# A nanobody meets a transglycosylase SLT domain-containing protein

Our target is the transglycosylase SLT domain-containing protein from a Gemmatimonadota bacterium.

Target sequence: MWNAGRSRAAAALLCVLAPGALEAQSGKSDEAAFLRAVGEHFATPPGEVMVLSRWDLSTAEIPVVLRLATRAGVPPDVVVAQRRRGASWLEIARTYSVHAGDFHVPINGSAGFLAAVYARFEARVASEWRDVSLSDEELVGLVNVRFLSRSLGVPASSVLSELGGGDVVAAYIRLSGRY

Starting nanobody, numbered sequentially along the chain: QVQLQESGGGLVMTGGSLRLSCAVSGRISSNDALAWFRQAPGKEREFVSGMYWSLDFTYSADSVKDRFTISRDKTKNTVYLQMNSLKPEDTAVYYCAALPKGFLLAMIENPDNLYWGQGTQVTVSS

Predicted complex (target, then binder):
């Protein structure tokens, strides 16, 4: 029963599609590449990473789930369940003794769309960074800046310039193609 | 290497209760995921409720979360499904499933890769 064969269909053929469908197909391929990089970084099999994308999480939120699950020593389901109950990402992090300062990524140069976040960090000494507020979008941004920088071996400032307010998949593709 | 055997099925009246058991044998570790699925006649097998062997965490389908409770007894190597307030639509074959070193969401999305028991019939009569 559990070893029953799975039907695998490999469709390598170029299909004749409407113009917008071609861009949608390319976007799904790009997303899969991003999620494979996420899986490699967090030592999570690609099939399991893909499962997370089906559970009311944006693609940008998947690295957040995996980082918190790894820090907490729990399966990602636990983190997903907390999110689905309405907790903010910072609230979830705090339950595992992860604080705002733990998300800080050192940069040289412009903070881009995270400039307000970096201004809040700069207003305090590092020992007080636990008190910095982060919105969900800001926390997700910081996590992806660190993830992309580490995964691709590029400066965090380069990641910031490419993210431009949130399209992590596009940023990944542009950065991986350049470097 | 995990083997699963369900028991406790039977005929029960609407509004009644039933407790299913799943005897687990072979190698099982703290991070292994265990779940109950069910399959009604003419329908696809669907997830009911799941848990981890050692972690205090459960997840249940919305249709049953207020009526069914999954649990385990480590000394008996047994997973249970307590079913209360039974309805005719709960009539199905109930299956125990395991995914060693996997997580519950993966069981829900990719059931073909699970270890399965043989199933136990539950029939809820009006």

Every structure and binding outcome here is a computed prediction, and none has been measured.

## The CDR2 and CDR3 loops

We begin with L55I, in the binder's CDR2. According to the prediction, this mutant binds about as well as the starting design, our incumbent. Leucine and isoleucine both rest against target P75, so one greasy side chain seems to stand in for another. The pose shifts and some CDR3 contacts rearrange, but the incumbent stays.

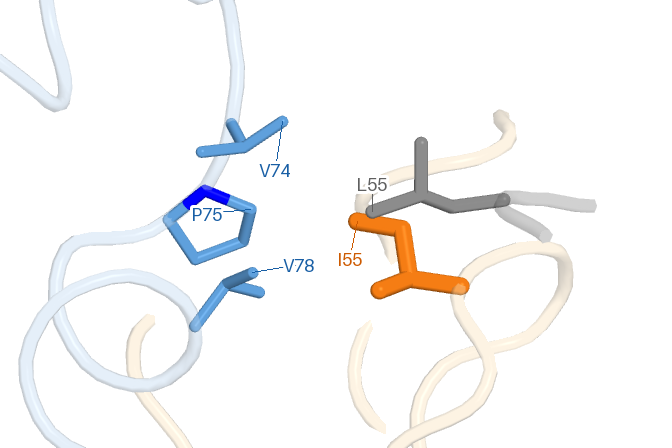
L55I near target V74, P75 and V78, with the old side chain gray, the new one orange and target residues blue. Only one of the repeated predictions is pictured each time, with dashes for its possible hydrogen bonds; some don't hold up in repeat predictions, and the text doesn't count them.

Next comes F57R/F103V/L114Y, spanning CDR2 and CDR3. Relative to the incumbent, it is predicted to be highly detrimental to binding. Binder F57 had covered target D77, V78 and A81, and F103 had met target E48, L52, P76 and D77, while L114 had no lasting partner. Now no reliable pose emerges. Losing the aromatic rings is a plausible cause, though we cannot separate the mutations.

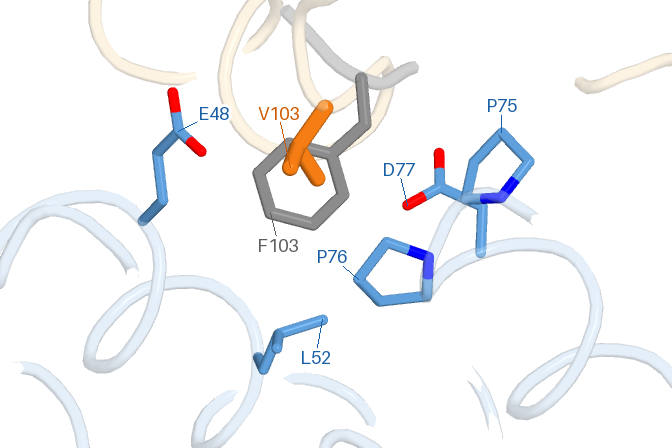
F103V with target E48, L52, P75, P76 and D77.

Take L99K, in CDR3. The modelled complex appears about as stable as the incumbent's. Leucine made no steady contact, whereas lysine forms a salt bridge with target E48, and binder A106 settles against that glutamate too. Perhaps the cost of pulling water off the charges cancels their attraction. We keep the incumbent.

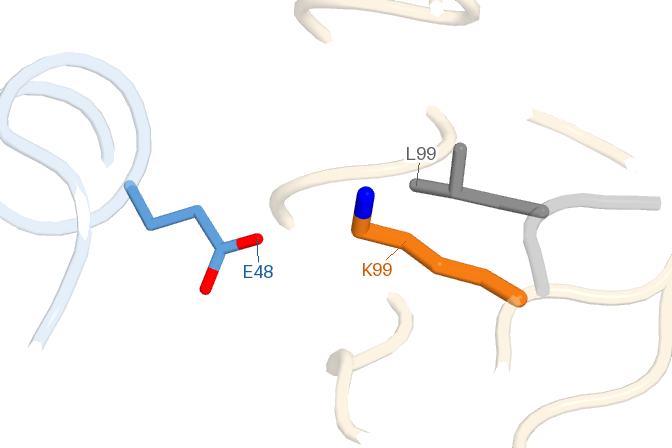
L99K beside target E48.

Further along CDR3, we have L104I. The bottom line is improved predicted binding, so this becomes the incumbent. Both residues hydrogen-bond to target D77 through the backbone, which leaves the gain unexplained by contacts. The pose does shift, and isoleucine, branching close to the backbone, may favor a slightly different loop shape.

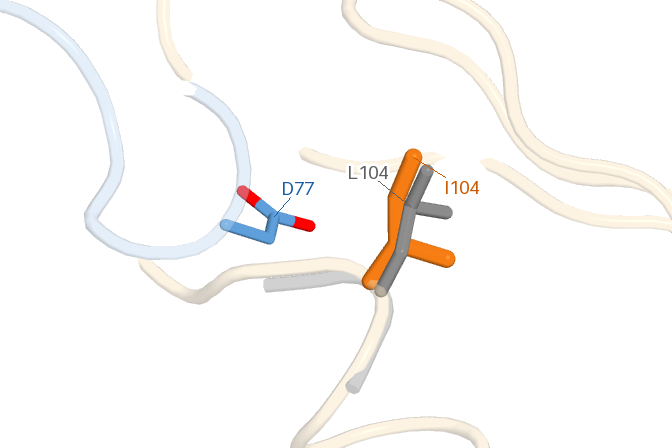
L104I beside target D77.

Now F57I/I104L. If we adopt it, the incumbent is expected to be by far the better binder. The mutant finds no dependable pose. Because I104L restores the original residue, this is simply the starting design with F57I. That points to the phenylalanine, whose broad ring probably covers target V78 and A81 in a way isoleucine cannot.

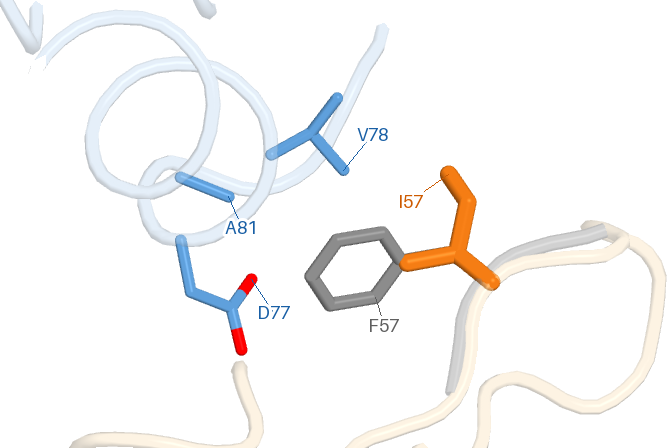
F57I laid onto the earlier design's pose, with target D77, V78 and A81.

## Around target W55 and D77

Consider N31Q/L105I/A106H, in CDR1 and CDR3. The predicted effect is much weaker binding, with no trustworthy pose. In the incumbent, N31 has no regular partner, L105 lies against target W55, D77 and V80, and A106 grazes target E48 and V51. Reshaping the leucine or crowding a histidine into alanine's space could each spoil the fit.

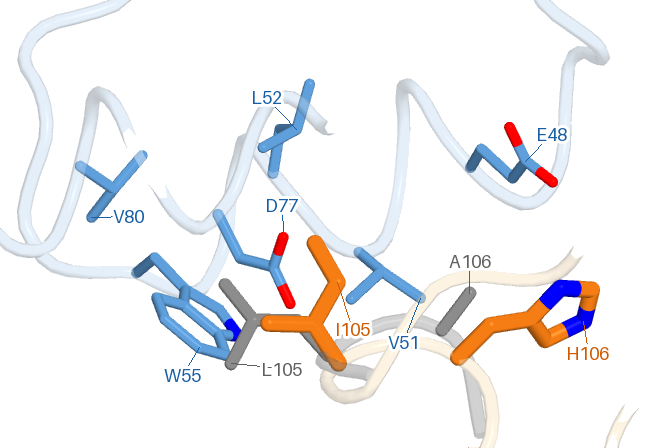
L105I and A106H among target E48, V51, L52, W55, D77 and V80.

What about E109V, in CDR3? According to the prediction, it binds worse than the incumbent. The glutamate touches target V51, forms a salt bridge with target R54 and hydrogen-bonds to target W55. Valine keeps only the V51 contact, and binder Y52 also stops packing against target D77. This spot seems to reward a carboxylate that can serve the polar groups nearby.

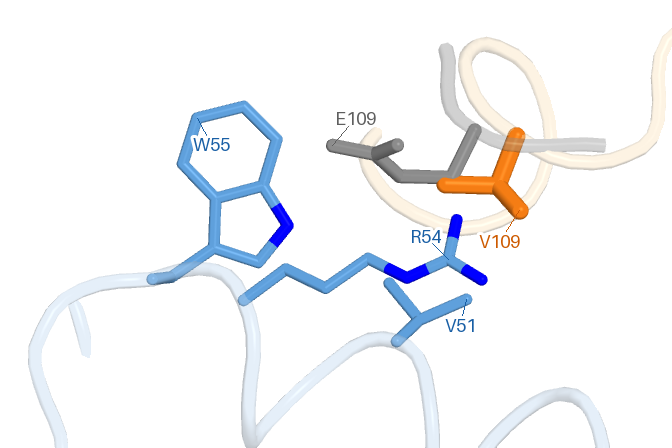
E109V with target V51, R54 and W55.

We turn to F57I/G102L/I104L. It is expected to be very damaging to binding relative to the incumbent, and no convincing pose is found. Binder G102, in CDR3, had no persistent contact. Since the other two mutations already lose the pose together, we learn only that leucine at 102 does not rescue them.

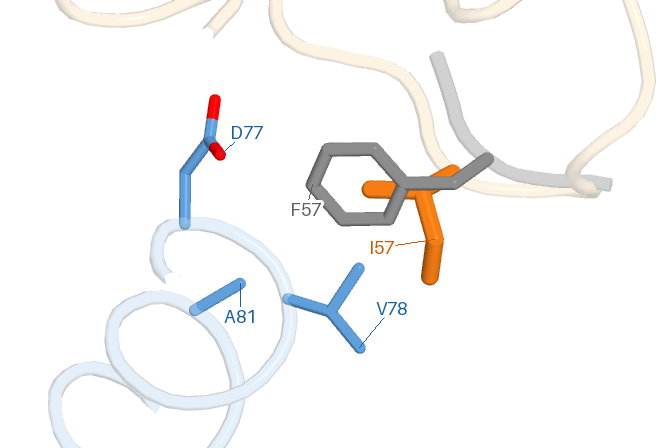
F57I with target D77, V78 and A81.

Then there is I108L, also in CDR3. With it, the modelled complex appears less stable than the incumbent's. Either side chain leans on target W55, so the contacts do not explain the loss. Even isomers with the same partner need not be interchangeable.

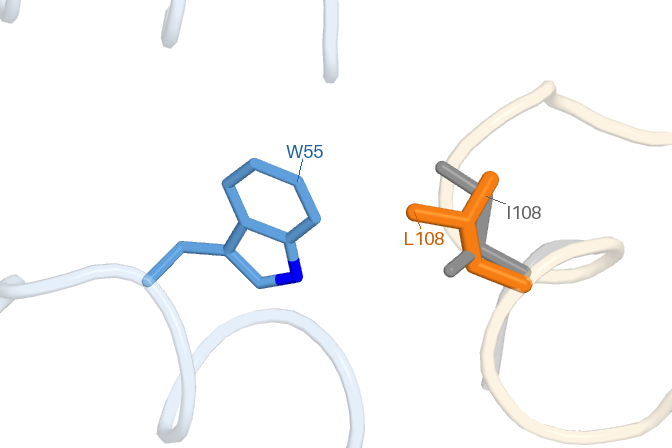
I108L beside target W55.

Back at binder position 104, we try I104Q. The bottom line is far poorer predicted binding. The incumbent bonds to target D77 here through its backbone, which glutamine could also offer, yet the mutant cannot be placed with confidence. We can infer that the side chain matters indirectly, perhaps by holding the loop in shape.

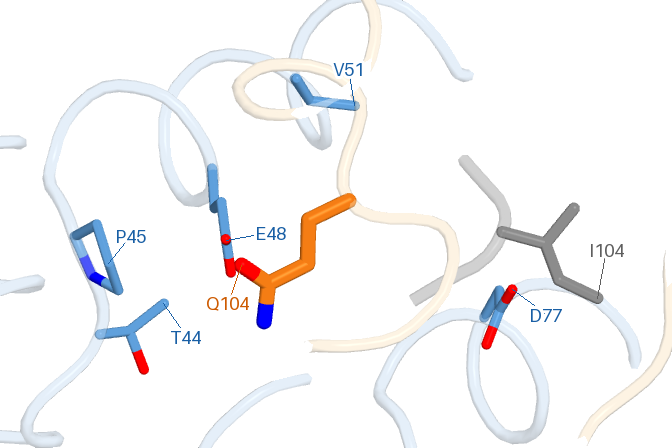
I104Q laid onto the earlier design's pose, with target T44, P45, E48, V51 and D77.

N31H/F57W/I104Y changes all three CDRs. If it goes ahead, the incumbent is predicted to remain much the stronger binder. No credible pose survives. Tryptophan may be too bulky for phenylalanine's place on target V78 and A81, or tyrosine may disturb the backbone that meets target D77. Binder N31 had no firm contact, but we cannot clear its mutation either.

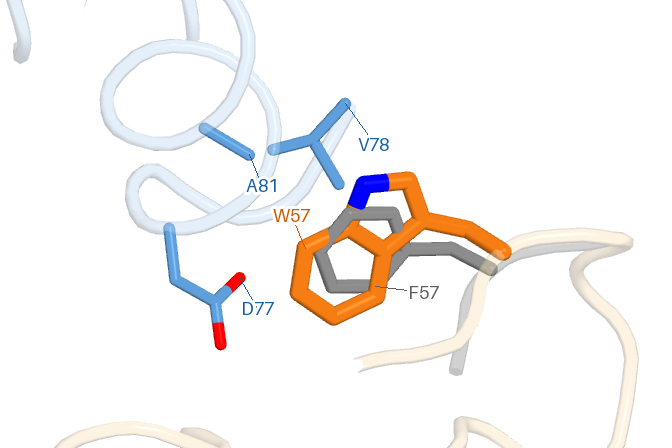
F57W with target D77, V78 and A81.

Now we pair F57I/I104F. The expected effect is that binding gets much weaker. In a shifted pose, binder I57 only brushes target V78, giving up D77 and A81, while F104 keeps the backbone bond to target D77. Binder Y52, Y59 and L105 lose packing against target D77, W55 and V80, respectively. That fits a need for the ring at 57, although I104F may contribute.

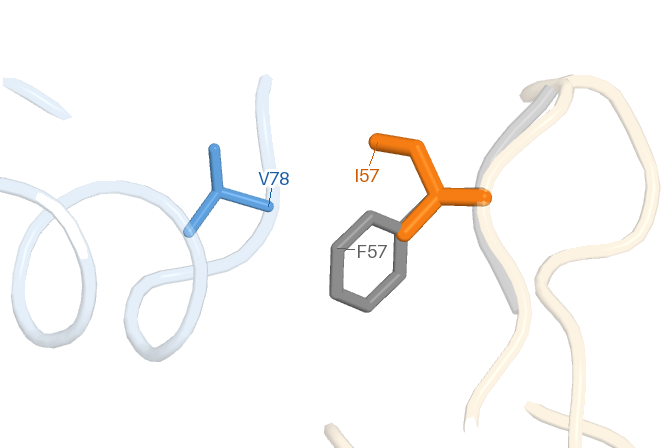
F57I near target V78, with the old binder laid onto the new pose.

## From target E48 to the P75 loop

F103Y adds a hydroxyl to a CDR3 ring. The prediction has this mutant binding worse than the incumbent. As the pose shifts, tyrosine keeps target E48 and P76 and picks up P75, but leaves L52 and D77. The hydroxyl may be awkward in this partly hydrophobic site, nudging the ring out of place.

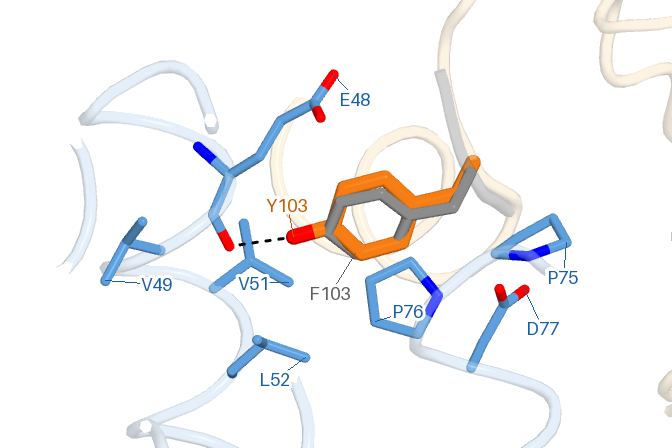
F103Y among target E48, V49, V51, L52, P75, P76 and D77.

Two residues along is L105E. Against the incumbent, it is predicted to harm binding severely. Glutamate still reaches target W55 but loses D77 and V80, plausibly because its charge repels the aspartate and suits the valine poorly. Binder Y59 and I108 come away from target W55, and E109 loses its hydrogen bond there. New contacts made by binder N31 and F103 do not compensate.

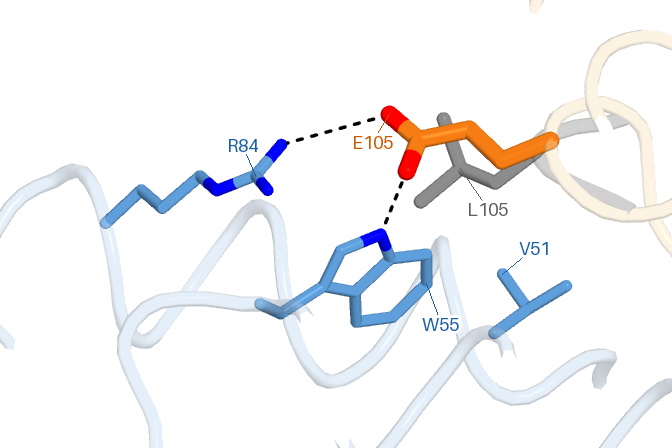
L105E with target V51, W55 and R84, the old binder laid onto the new pose.

In CDR2, we have L55I/Y59I. Carrying these, the modelled complex appears more stable, and the mutant becomes our incumbent. Binder position 55 stays on target P75, while position 59 trades target W55 for a light touch on D77. Binder I108 also leaves W55, so the contacts offer no clear reason for the gain. L55I was neutral earlier, which hints at Y59I, but that was in another background.

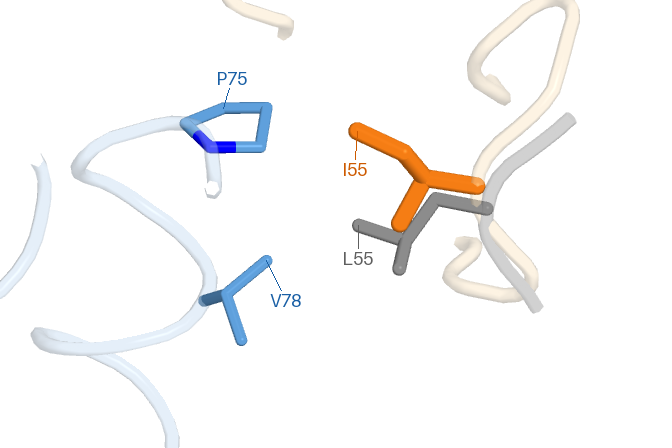
L55I with target P75 and V78.

On that design we place L99K/G102T/P111S, all in CDR3. The bottom line is improved predicted binding, and all three are carried forward. Where glycine only skimmed target E48, threonine hydrogen-bonds to it. Binder K99 merely grazes E48, without the earlier salt bridge, and position 111 still has no steady partner. Meanwhile, binder N31 gains a hydrogen bond to the backbone of target G73 and rests on P75. These new bonds may account for the gain, but no single mutation can claim it.

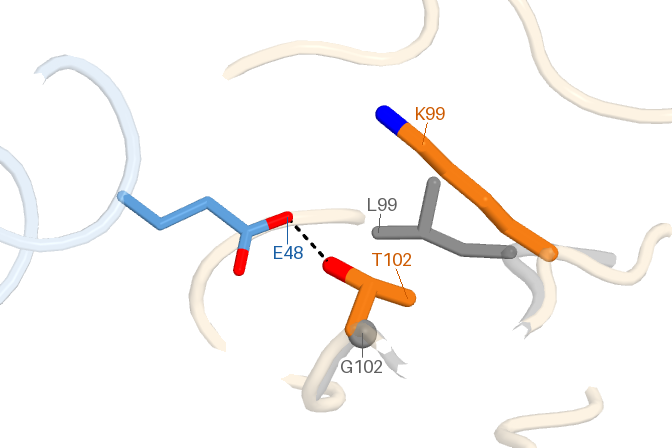
G102T and L99K beside target E48.

Now take N31S/Y52G/F103W, one mutation in each CDR. If we accept it, the incumbent is expected to bind far better than the mutant. Serine loses asparagine's hold on target G73 and P75. Glycine removes the tyrosine that lay on target P75 and D77 and hydrogen-bonded to the latter. Tryptophan keeps target E48, P76 and D77 but misses L52. Extra packing by binder I104, I108 and E109 apparently cannot repay these combined losses.

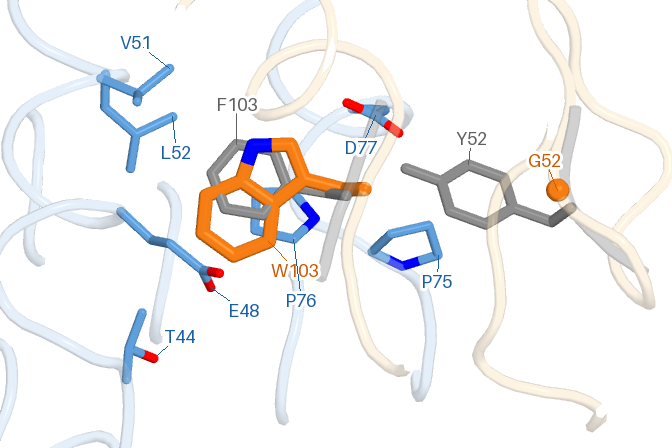
F103W and Y52G among target T44, E48, V51, L52, P75, P76 and D77.

## The whole interface

The best design overall carries L55I/Y59I/L99K/G102T/L104I/P111S. It is predicted to bind far better than the start, with a confidently modelled interface.

Final sequence: QVQLQESGGGLVMTGGSLRLSCAVSGRISSNDALAWFRQAPGKEREFVSGMYWSIDFTISADSVKDRFTISRDKTKNTVYLQMNSLKPEDTAVYYCAAKPKTFILAMIENSDNLYWGQGTQVTVSS

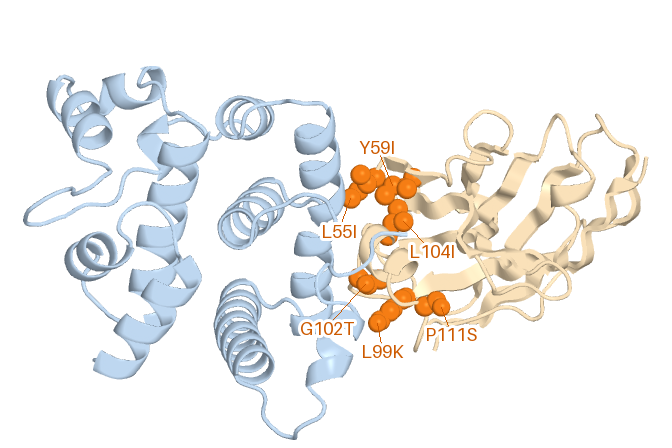
The final complex, with the target pale blue, the binder pale orange and side chains that differ from the start as orange spheres.

So what does this target want? The predictions favor a binder that surrounds target D77 with hydrogen bonds, from Y52 and the backbone of positions 104 and 105, and covers the hydrophobic surface nearby. That means phenylalanine at 57 for target V78 and A81, phenylalanine at 103 for target L52 and P76, and leucine at 105 for target W55 and V80. Isoleucine is preferred at binder positions 104 and 108, while 55 accepts either leucine or isoleucine.

Around that core, the predictions favor polar partners. Binder E109 supplies an acid for target R54 and W55, and in the best design T102 bonds to target E48 and N31 to target G73. T102, like I59, K99 and S111, has support only in combination.

They argue against a negative charge at binder position 105, glutamine at 104, valine at 109, and trading either phenylalanine away, even for tyrosine at 103.